# Reviewing a nanobody against the Ruminococcus protease Prp

A tyrosine on a helix, flanked by hydrophobic strand residues and acidic side chains, marks this site on the ribosomal processing cysteine protease Prp from Ruminococcus sp.

Target sequence: MIKAEFFLKNSRFSGFRISGHSGYSDEGSDIVCASVSSAAMLTANMITDDFRIDASVSAENKILELKTKNIPDDSPAYRIINALYSHLDFIEQEYGDFITLRIIDNTEV

Starting nanobody (VHH): QVQLQESGGGLVQPGGSLRLSCAASGTTKLSDFLGWYRQAPGKERELVASIYSRRHTLYAESVEGRFTISRDNVKNTLYLQMNSLKPEDTAMYYCRDFDTESWGQGTQVTVSS

A model of the two together, with the target as the first chain:
Amino acid sequence: MIKAEFFLKNSRFSGFRISGHSGYSDEGSDIVCASVSSAAMLTANMITDDFRIDASVSAENKILELKTKNIPDDSPAYRIINALYSHLDFIEQEYGDFITLRIIDNTEV
Amino acid sequence: QVQLQESGGGLVQPGGSLRLSCAASGTTKLSDFLGWYRQAPGKERELVASIYSRRHTLYAESVEGRFTISRDNVKNTLYLQMNSLKPEDTAMYYCRDFDTESWGQGTQVTVSS
Repeated sequence: MIKAEFFLKNSRFSGFRISGHSGYSDEGSDIVCASVSSAAMLTANMITDDFRIDASVSAENKILELKTKNIPDDSPAYRIINALYSHLDFIEQEYGDFITLRIIDNTEV
Repeated sequence: QVQLQESGGGLVQPGGSLRLSCAASGTTKLSDFLGWYRQAPGKERELVASIYSRRHTLYAESVEGRFTISRDNVKNTLYLQMNSLKPEDTAMYYCRDFDTESWGQGTQVTVSS
């Protein structure tokens, strides 16, 4: 099962982590893994290369992680991360046995 | 520009119910990333409930089980159903659009016997 985790800062998504394996099909023909990986990589590249947001990106051992440091309040970067979330939510609705979406709020109550 | 307008506030007795509404204008579609906040006199504004995409909802511990956030995509409106109201729920309530960082002007909720 793919685990897609989205990190909150001040109630807005500030980053994400994609890990695990879908188990839908063999690697190389797994349309769930391919769809999730492609969307997540595009999102990370847009955040860092196109919008020049100060962020760390790591991709090792089948874990893709984007962590932003500060996104300006009116930046379109928030909308791009939100679009990834909505896209993966749509995939989860059709392929719920192979991907799970989670929101991670590190803010202490 | 997206403009948000809250309504449905008022005076209610403890244990009562209210439903707040947040209507969006200046857009053809309500954002999928929305929240309700409140601010009591002398306190900081705090998150009450949020909705991410169409179905992931989060609640402040103080309101969980009593309040329900929902949306109507046909009416382009965000709702907050508030049940079992307590005097501690007295505050100005605001809606927030997380996509555009837009805030409404607020609607007052007063819970008093």

That tyrosine is target Y85, and binder F33, Y52, S53 and H56 all start against it. Numbering runs sequentially along each chain, without an antibody scheme. Every substitution is made in the binder, on the best design so far, called the incumbent. All structures and outcomes here are computed, not measured by experiment.

## 1. H56→G and E101→V

Summary for H56→G with E101→V: a large predicted setback. In the incumbent, CDR2 H56 rests against target Y85 and hydrogen-bonds to it, while CDR3 E101 forms a salt bridge with target R12. Glycine and valine cannot supply those polar contacts, but the variant has no reliable pose to show which loss matters.

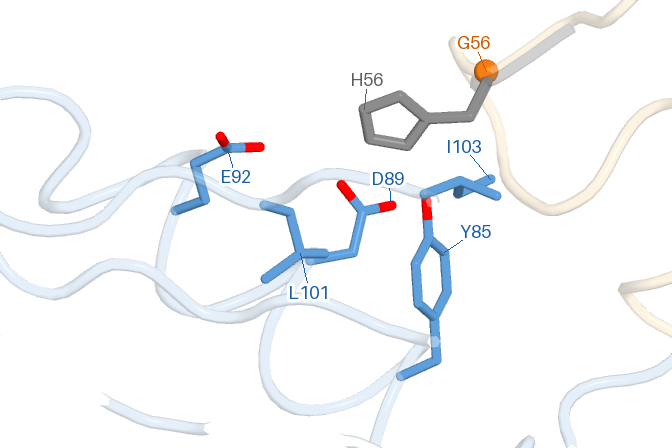
H56→G laid onto the earlier pose, with the old side chain gray, the new residue orange and target residues, including Y85 and I103, blue. The close-ups each come from a single predicted structure, whose polar contacts are dashed; the description keeps to bonds found in a majority of the models.

## 2. Y52→F and R96→L

Benchmarked against the incumbent, the Y52→F, R96→L variant ranks far lower for predicted binding. CDR2 Y52 sits among target L8, S11, F13, Y85 and I103 and hydrogen-bonds to the S11 backbone. CDR3 R96 bonds to the backbone of target N10. Both substitutions remove polar groups that hold this loop, which may be why no dependable complex emerges.

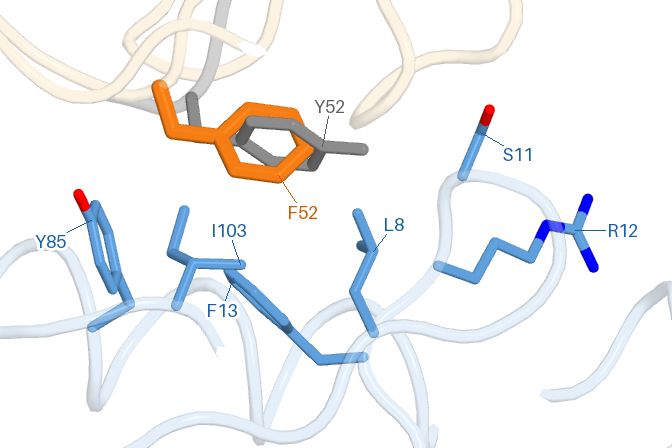
Y52→F among target L8, S11, F13, Y85 and I103.

## 3. T28→G and D99→N

Following T28→G and D99→N, the complex shows improved predicted binding, and both are carried forward. CDR1 position 28 has no lasting target contact before or after. In CDR3, N99 lies against target R79 and hydrogen-bonds to target N82, just as the aspartate does. These contacts do not explain the gain.

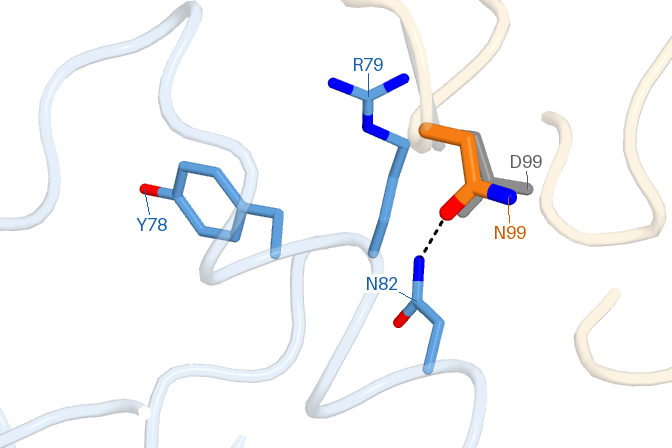
D99→N beside target Y78, R79 and N82.

## 4. S53→R and F98→H

What S53→R and F98→H produce is much weaker predicted binding, with no trustworthy pose. CDR2 S53 fits against target Y85 and hydrogen-bonds to target D89, and CDR3 F98 covers target S11 and R12. Arginine may be too bulky for the first spot, or histidine too small and polar for the second.

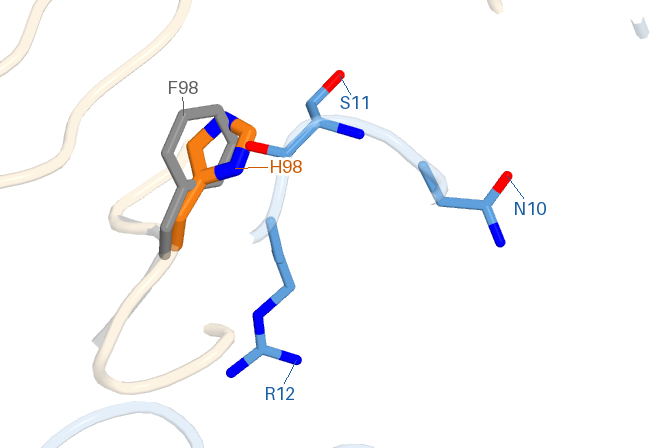
F98→H laid onto the earlier pose, near target N10, S11 and R12.

## 5. F33→W and E101→D

The summary for F33→W with E101→D is a severe predicted setback. CDR1 F33 nestles among target F13, N82 and Y85, where an indole may not fit. Aspartate keeps the charge of binder E101 but has less reach toward target R12. The variant cannot be placed confidently, so both explanations are inferences.

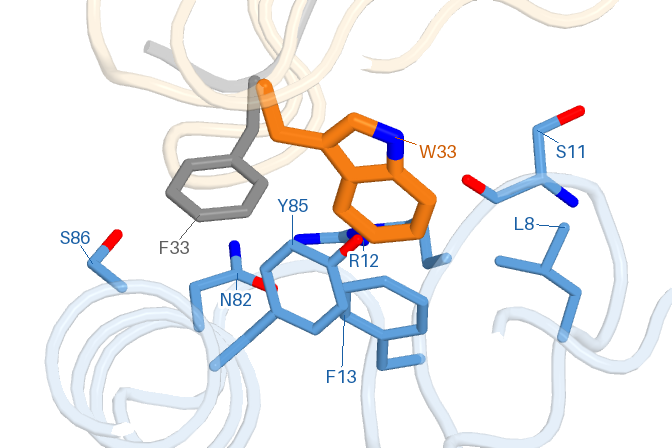
F33→W laid onto the earlier pose, among target F13, N82 and Y85.

## 6. R55→H and E101→K

Against the incumbent, the R55→H, E101→K variant ranks far lower for modelled binding, and its placement is uncertain. CDR2 R55 lies along target D89 and Q93, forming a salt bridge with D89 that a mostly neutral histidine would probably lose. Lysine at binder 101 might suit target D73, but it also brings a positive charge toward target R12.

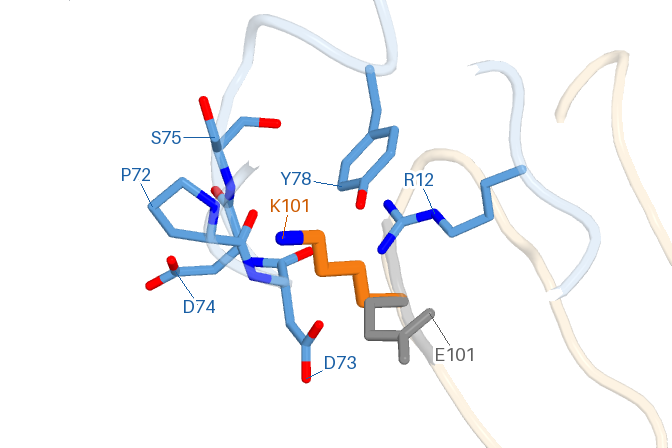
E101→K laid onto the earlier pose, near target R12 and D73.

## 7. S53→G and F98→Y

Following S53→G and F98→Y, computed binding improves, and this design becomes the incumbent. Binder Y98 keeps the packing on target S11 and R12 and the backbone hydrogen bond to R12. Binder G53 gives up serine's bond to target D89, while neighbouring R54 gains packing and backbone-mediated hydrogen bonds there. Binder R55 loses its bridge to target D89, and binder H56 leaves target Y85. Glycine may let CDR2 settle differently, though neither substitution is tested alone.

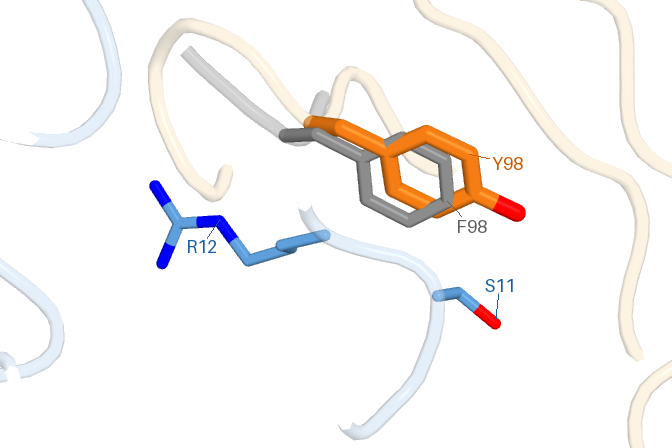
F98→Y beside target S11 and R12.

## 8. Y52→F and Y98→F

Y52→F and Y98→F together produce weaker predicted binding. Binder F52 keeps its hydrophobic neighbours and gains a backbone hydrogen bond to target Y85, but lets go of target S11. Binder F98 no longer holds target R12. The hydrogen bonds from binder Y37 and R96 to target S11 and N10 also disappear. Only two hydroxyls are removed, which suggests that one or both help seat the nanobody on this loop.

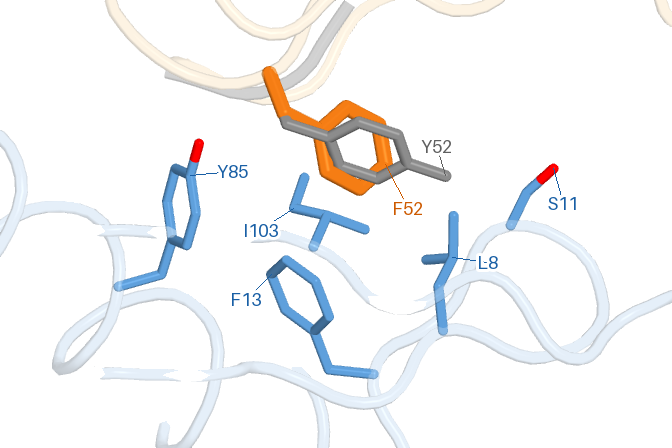
Y52→F with target L8, S11, F13, Y85 and I103.

## 9. H56→R and E101→G

Summary for H56→R with E101→G: a predicted improvement, and both are carried forward. Binder R56 keeps histidine's contact with target I103 and reaches further, making a salt bridge with target E92 and a hydrogen bond to the backbone of target L101.

Binder G101 gives up the bridge to target R12 but also removes a negative charge from beside target D73, which now pairs with binder R96. Framework L47 meets target S11, and binder R55 regains its bridge to target D89 as R54 loses its packing and hydrogen bonds there. Better charge matching at either position could account for the gain.

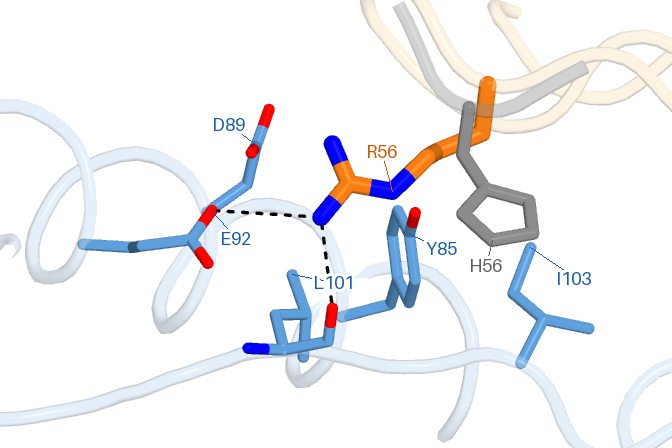
H56→R near target E92, L101 and I103.

## 10. Y98→D and G101→W

Benchmarked against the incumbent, the Y98→D, G101→W variant ranks far lower for predicted binding. Binder D98 gains a salt bridge with target R12 but loses the backbone bond to it and the contact with target S11. Binder W101 lies against target R12 and D73. Meanwhile, binder Y52 stops packing against S11, and binder R55 and R96 lose their bridges to target D89 and D73. The new contacts apparently cannot repay these losses.

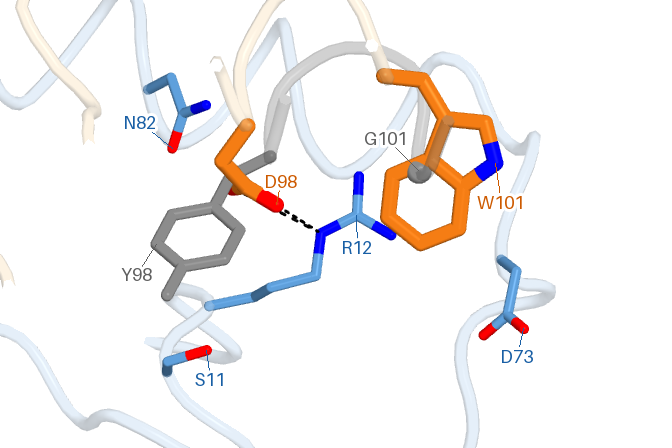
Y98→D and G101→W near target S11, R12 and D73.

## 11. R56→H and N99→D

Following R56→H and N99→D, the complex shows essentially unchanged predicted binding, so the incumbent stays. Binder H56 retains only the contact with target I103, and D99 meets target R79 and N82 as asparagine does. Unless the two reversions offset each other, arginine's extra bonds add little, hinting that E101→G matters in design 9.

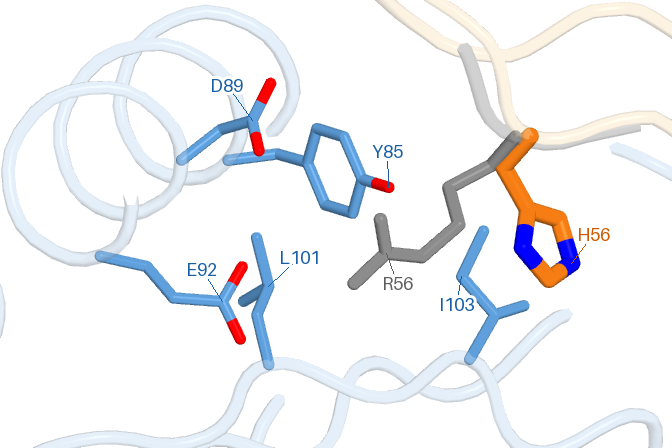
R56→H near target E92, L101 and I103.

## 12. R56→L and Y98→A

What R56→L and Y98→A produce is much weaker computed binding. Leucine trades polar bonds for packing against target Y85, L101, R102 and I103. Alanine scarcely reaches target S11 and R12, and binder L47 and Y52 lose S11 too. Since position 56 tolerates histidine in design 11, the missing ring at 98 is the likelier cause.

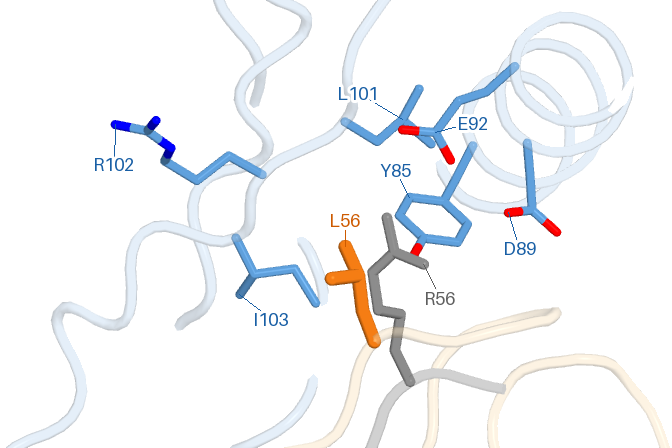
R56→L among target Y85, L101, R102 and I103.

## 13. Y52→W and R54→K

The summary for Y52→W with R54→K is a large predicted setback. Binder W52 still touches target L8, S11, F13 and I103 but loses Y85 and the bond to the S11 backbone. Binder R54 forms a salt bridge with target D89 in the incumbent, whereas lysine only grazes it. Both substitutions preserve chemical class, so shape and hydrogen-bonding geometry probably matter.

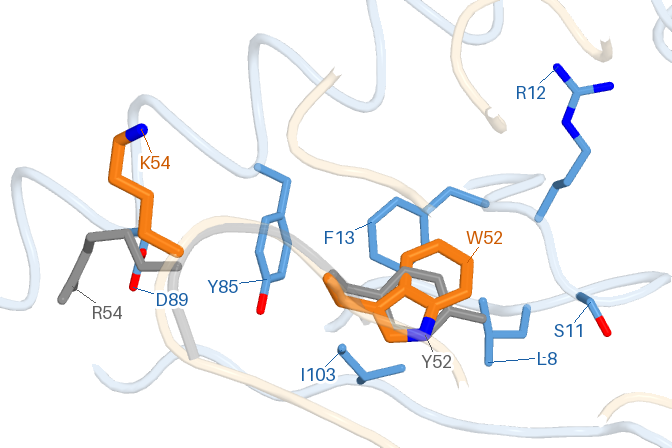
Y52→W and R54→K with target S11, F13, Y85 and D89.

## 14. R54→H and N99→D

Compared with the incumbent, the R54→H, N99→D variant ranks far lower for modelled binding. Binder H54 has no stable target contact, R55 loses its bridge to target E92, and R56 loses its bond to target L101. Binder D99 now forms a salt bridge with target R79 instead of bonding to target N82. Because N99→D is tolerated in design 11, suspicion falls mainly on losing R54.

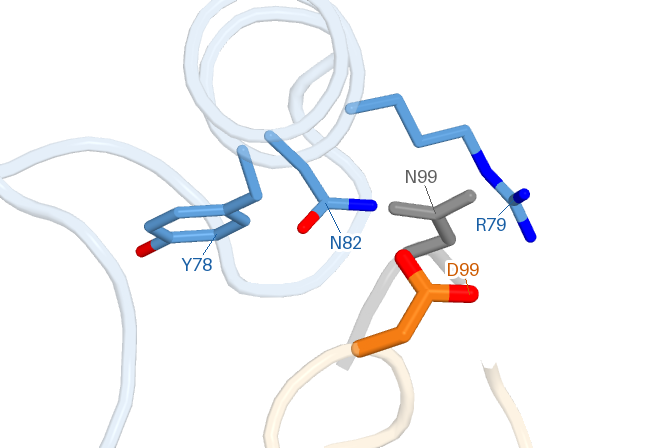
N99→D beside target Y78, R79 and N82.

## 15. R96→Y and N99→R

Following R96→Y and N99→R, predicted binding is badly impaired, and no reliable pose remains. Tyrosine cannot replace the salt bridge from binder R96 to target D73. Arginine at binder 99 would put a long, positive side chain beside target R79. Either change could be enough.

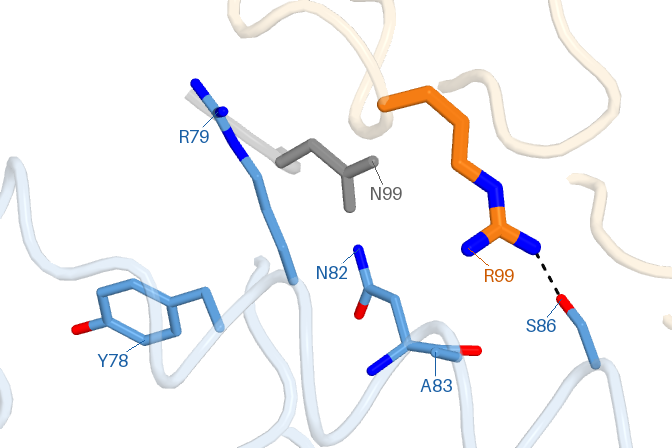
N99→R near target R79, N82 and S86.

## 16. R56→N and R96→K

R56→N and R96→K produce far weaker predicted binding. The nanobody shifts, and neither new side chain holds the target, so the arginines' bridges to target E92 and D73 are gone. Binder Y98 also stops packing against target R12, and binder R55 loses its bridge to target D89. In this pairing, retaining the charge at 96 does not preserve its contact.

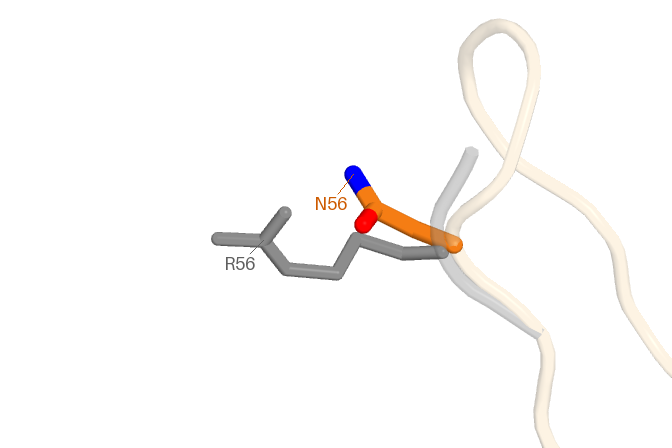
R56→N, with the old binder laid onto the new pose and no target residue drawn.

## 17. R56→G and R96→H

Summary for R56→G with R96→H: a predicted setback. Glycine only brushes target Y85 and I103, and histidine finds no steady partner, again removing bridges to target E92 and D73. Binder Y52 and R54 gain backbone-mediated bonds to target Y85 and D89, which may cushion the loss, but binder Y98 loses its backbone bond to target R12.

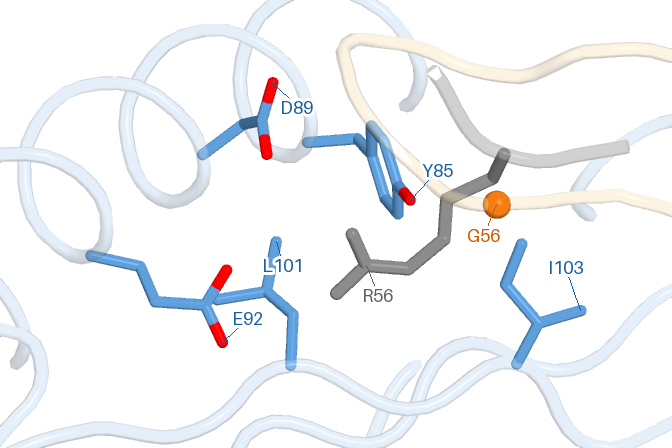
R56→G near target Y85, E92 and I103.

## 18. S50→D and R96→H

Benchmarked against the incumbent, the S50→D, R96→H variant ranks far lower for computed binding and has no convincing pose. CDR2 S50 lies just within reach of target S11, where a carboxylate may be hard to accommodate. Histidine presumably forfeits the bridge to target D73 again. The milder decline in design 17 suggests that S50→D adds a cost of its own.

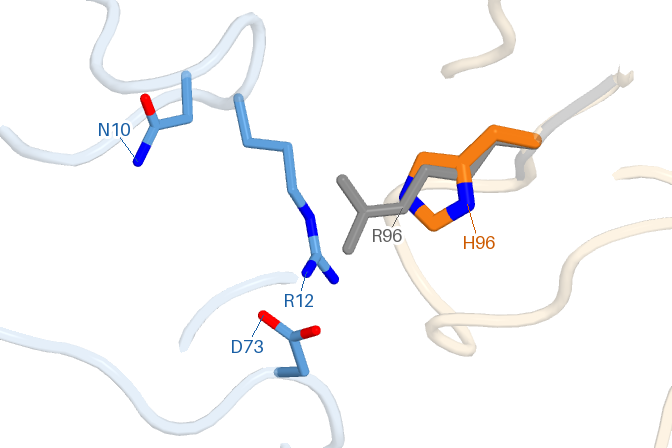
R96→H laid onto the earlier pose, near target N10, R12 and D73.

## 19. F33→V and S50→A

Following F33→V and S50→A, predicted binding is greatly impaired, and the arrangement of the complex is uncertain. Valine is probably too short to span target F13, N82 and Y85 as phenylalanine does. Alanine removes a hydroxyl near target S11, a smaller change whose contribution cannot be separated out.

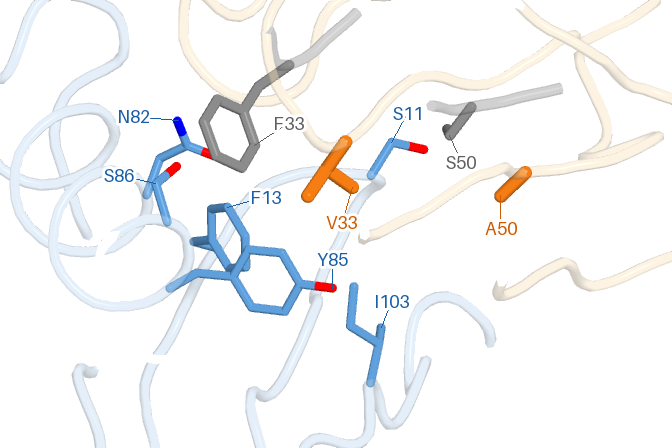
F33→V and S50→A with target S11, F13, N82 and Y85.

## What this target wants

The best overall is design 9, which ranks far above the start for predicted binding and has a confidently modelled interface. It carries T28→G, S53→G, H56→R, F98→Y, D99→N and E101→G.

Final sequence: QVQLQESGGGLVQPGGSLRLSCAASGTGKLSDFLGWYRQAPGKERELVASIYGRRRTLYAESVEGRFTISRDNVKNTLYLQMNSLKPEDTAMYYCRDYNTGSWGQGTQVTVSS

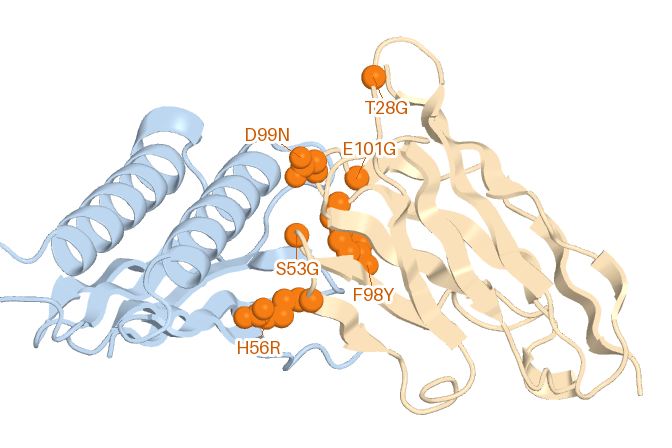
The whole final complex, with the target pale blue, the binder pale orange and side chains that differ from the start as orange spheres.

The predictions favor an aromatic core, although paired substitutions make each positional preference an inference. Binder F33 suits the patch formed by target F13, N82 and Y85. Binder Y52 combines hydrophobic packing with a hydrogen bond to the target S11 backbone, and Y98 covers target S11 and R12. Framework Y37 and L47 support the same loop.

Around that core, the predictions favor arginines facing the target's acids: binder R54 at D89, R55 at D89 and E92, and R96 at D73. Binder position 56 appears to accept arginine or histidine, and 99 asparagine or aspartate. Glycine at 53 and 101 accompanies predicted gains, perhaps by letting nearby arginines reach their partners.

The changes to avoid, on these predictions, are resizing the rings at binder 33 and 52, stripping the hydroxyls from 52 and 98 together, putting a small or acidic residue at 98, and replacing R54 or R96, even with lysine. Bulk at 53 or 101, an acid at 50 and arginine at 99 also appear only in designs expected to bind much more weakly.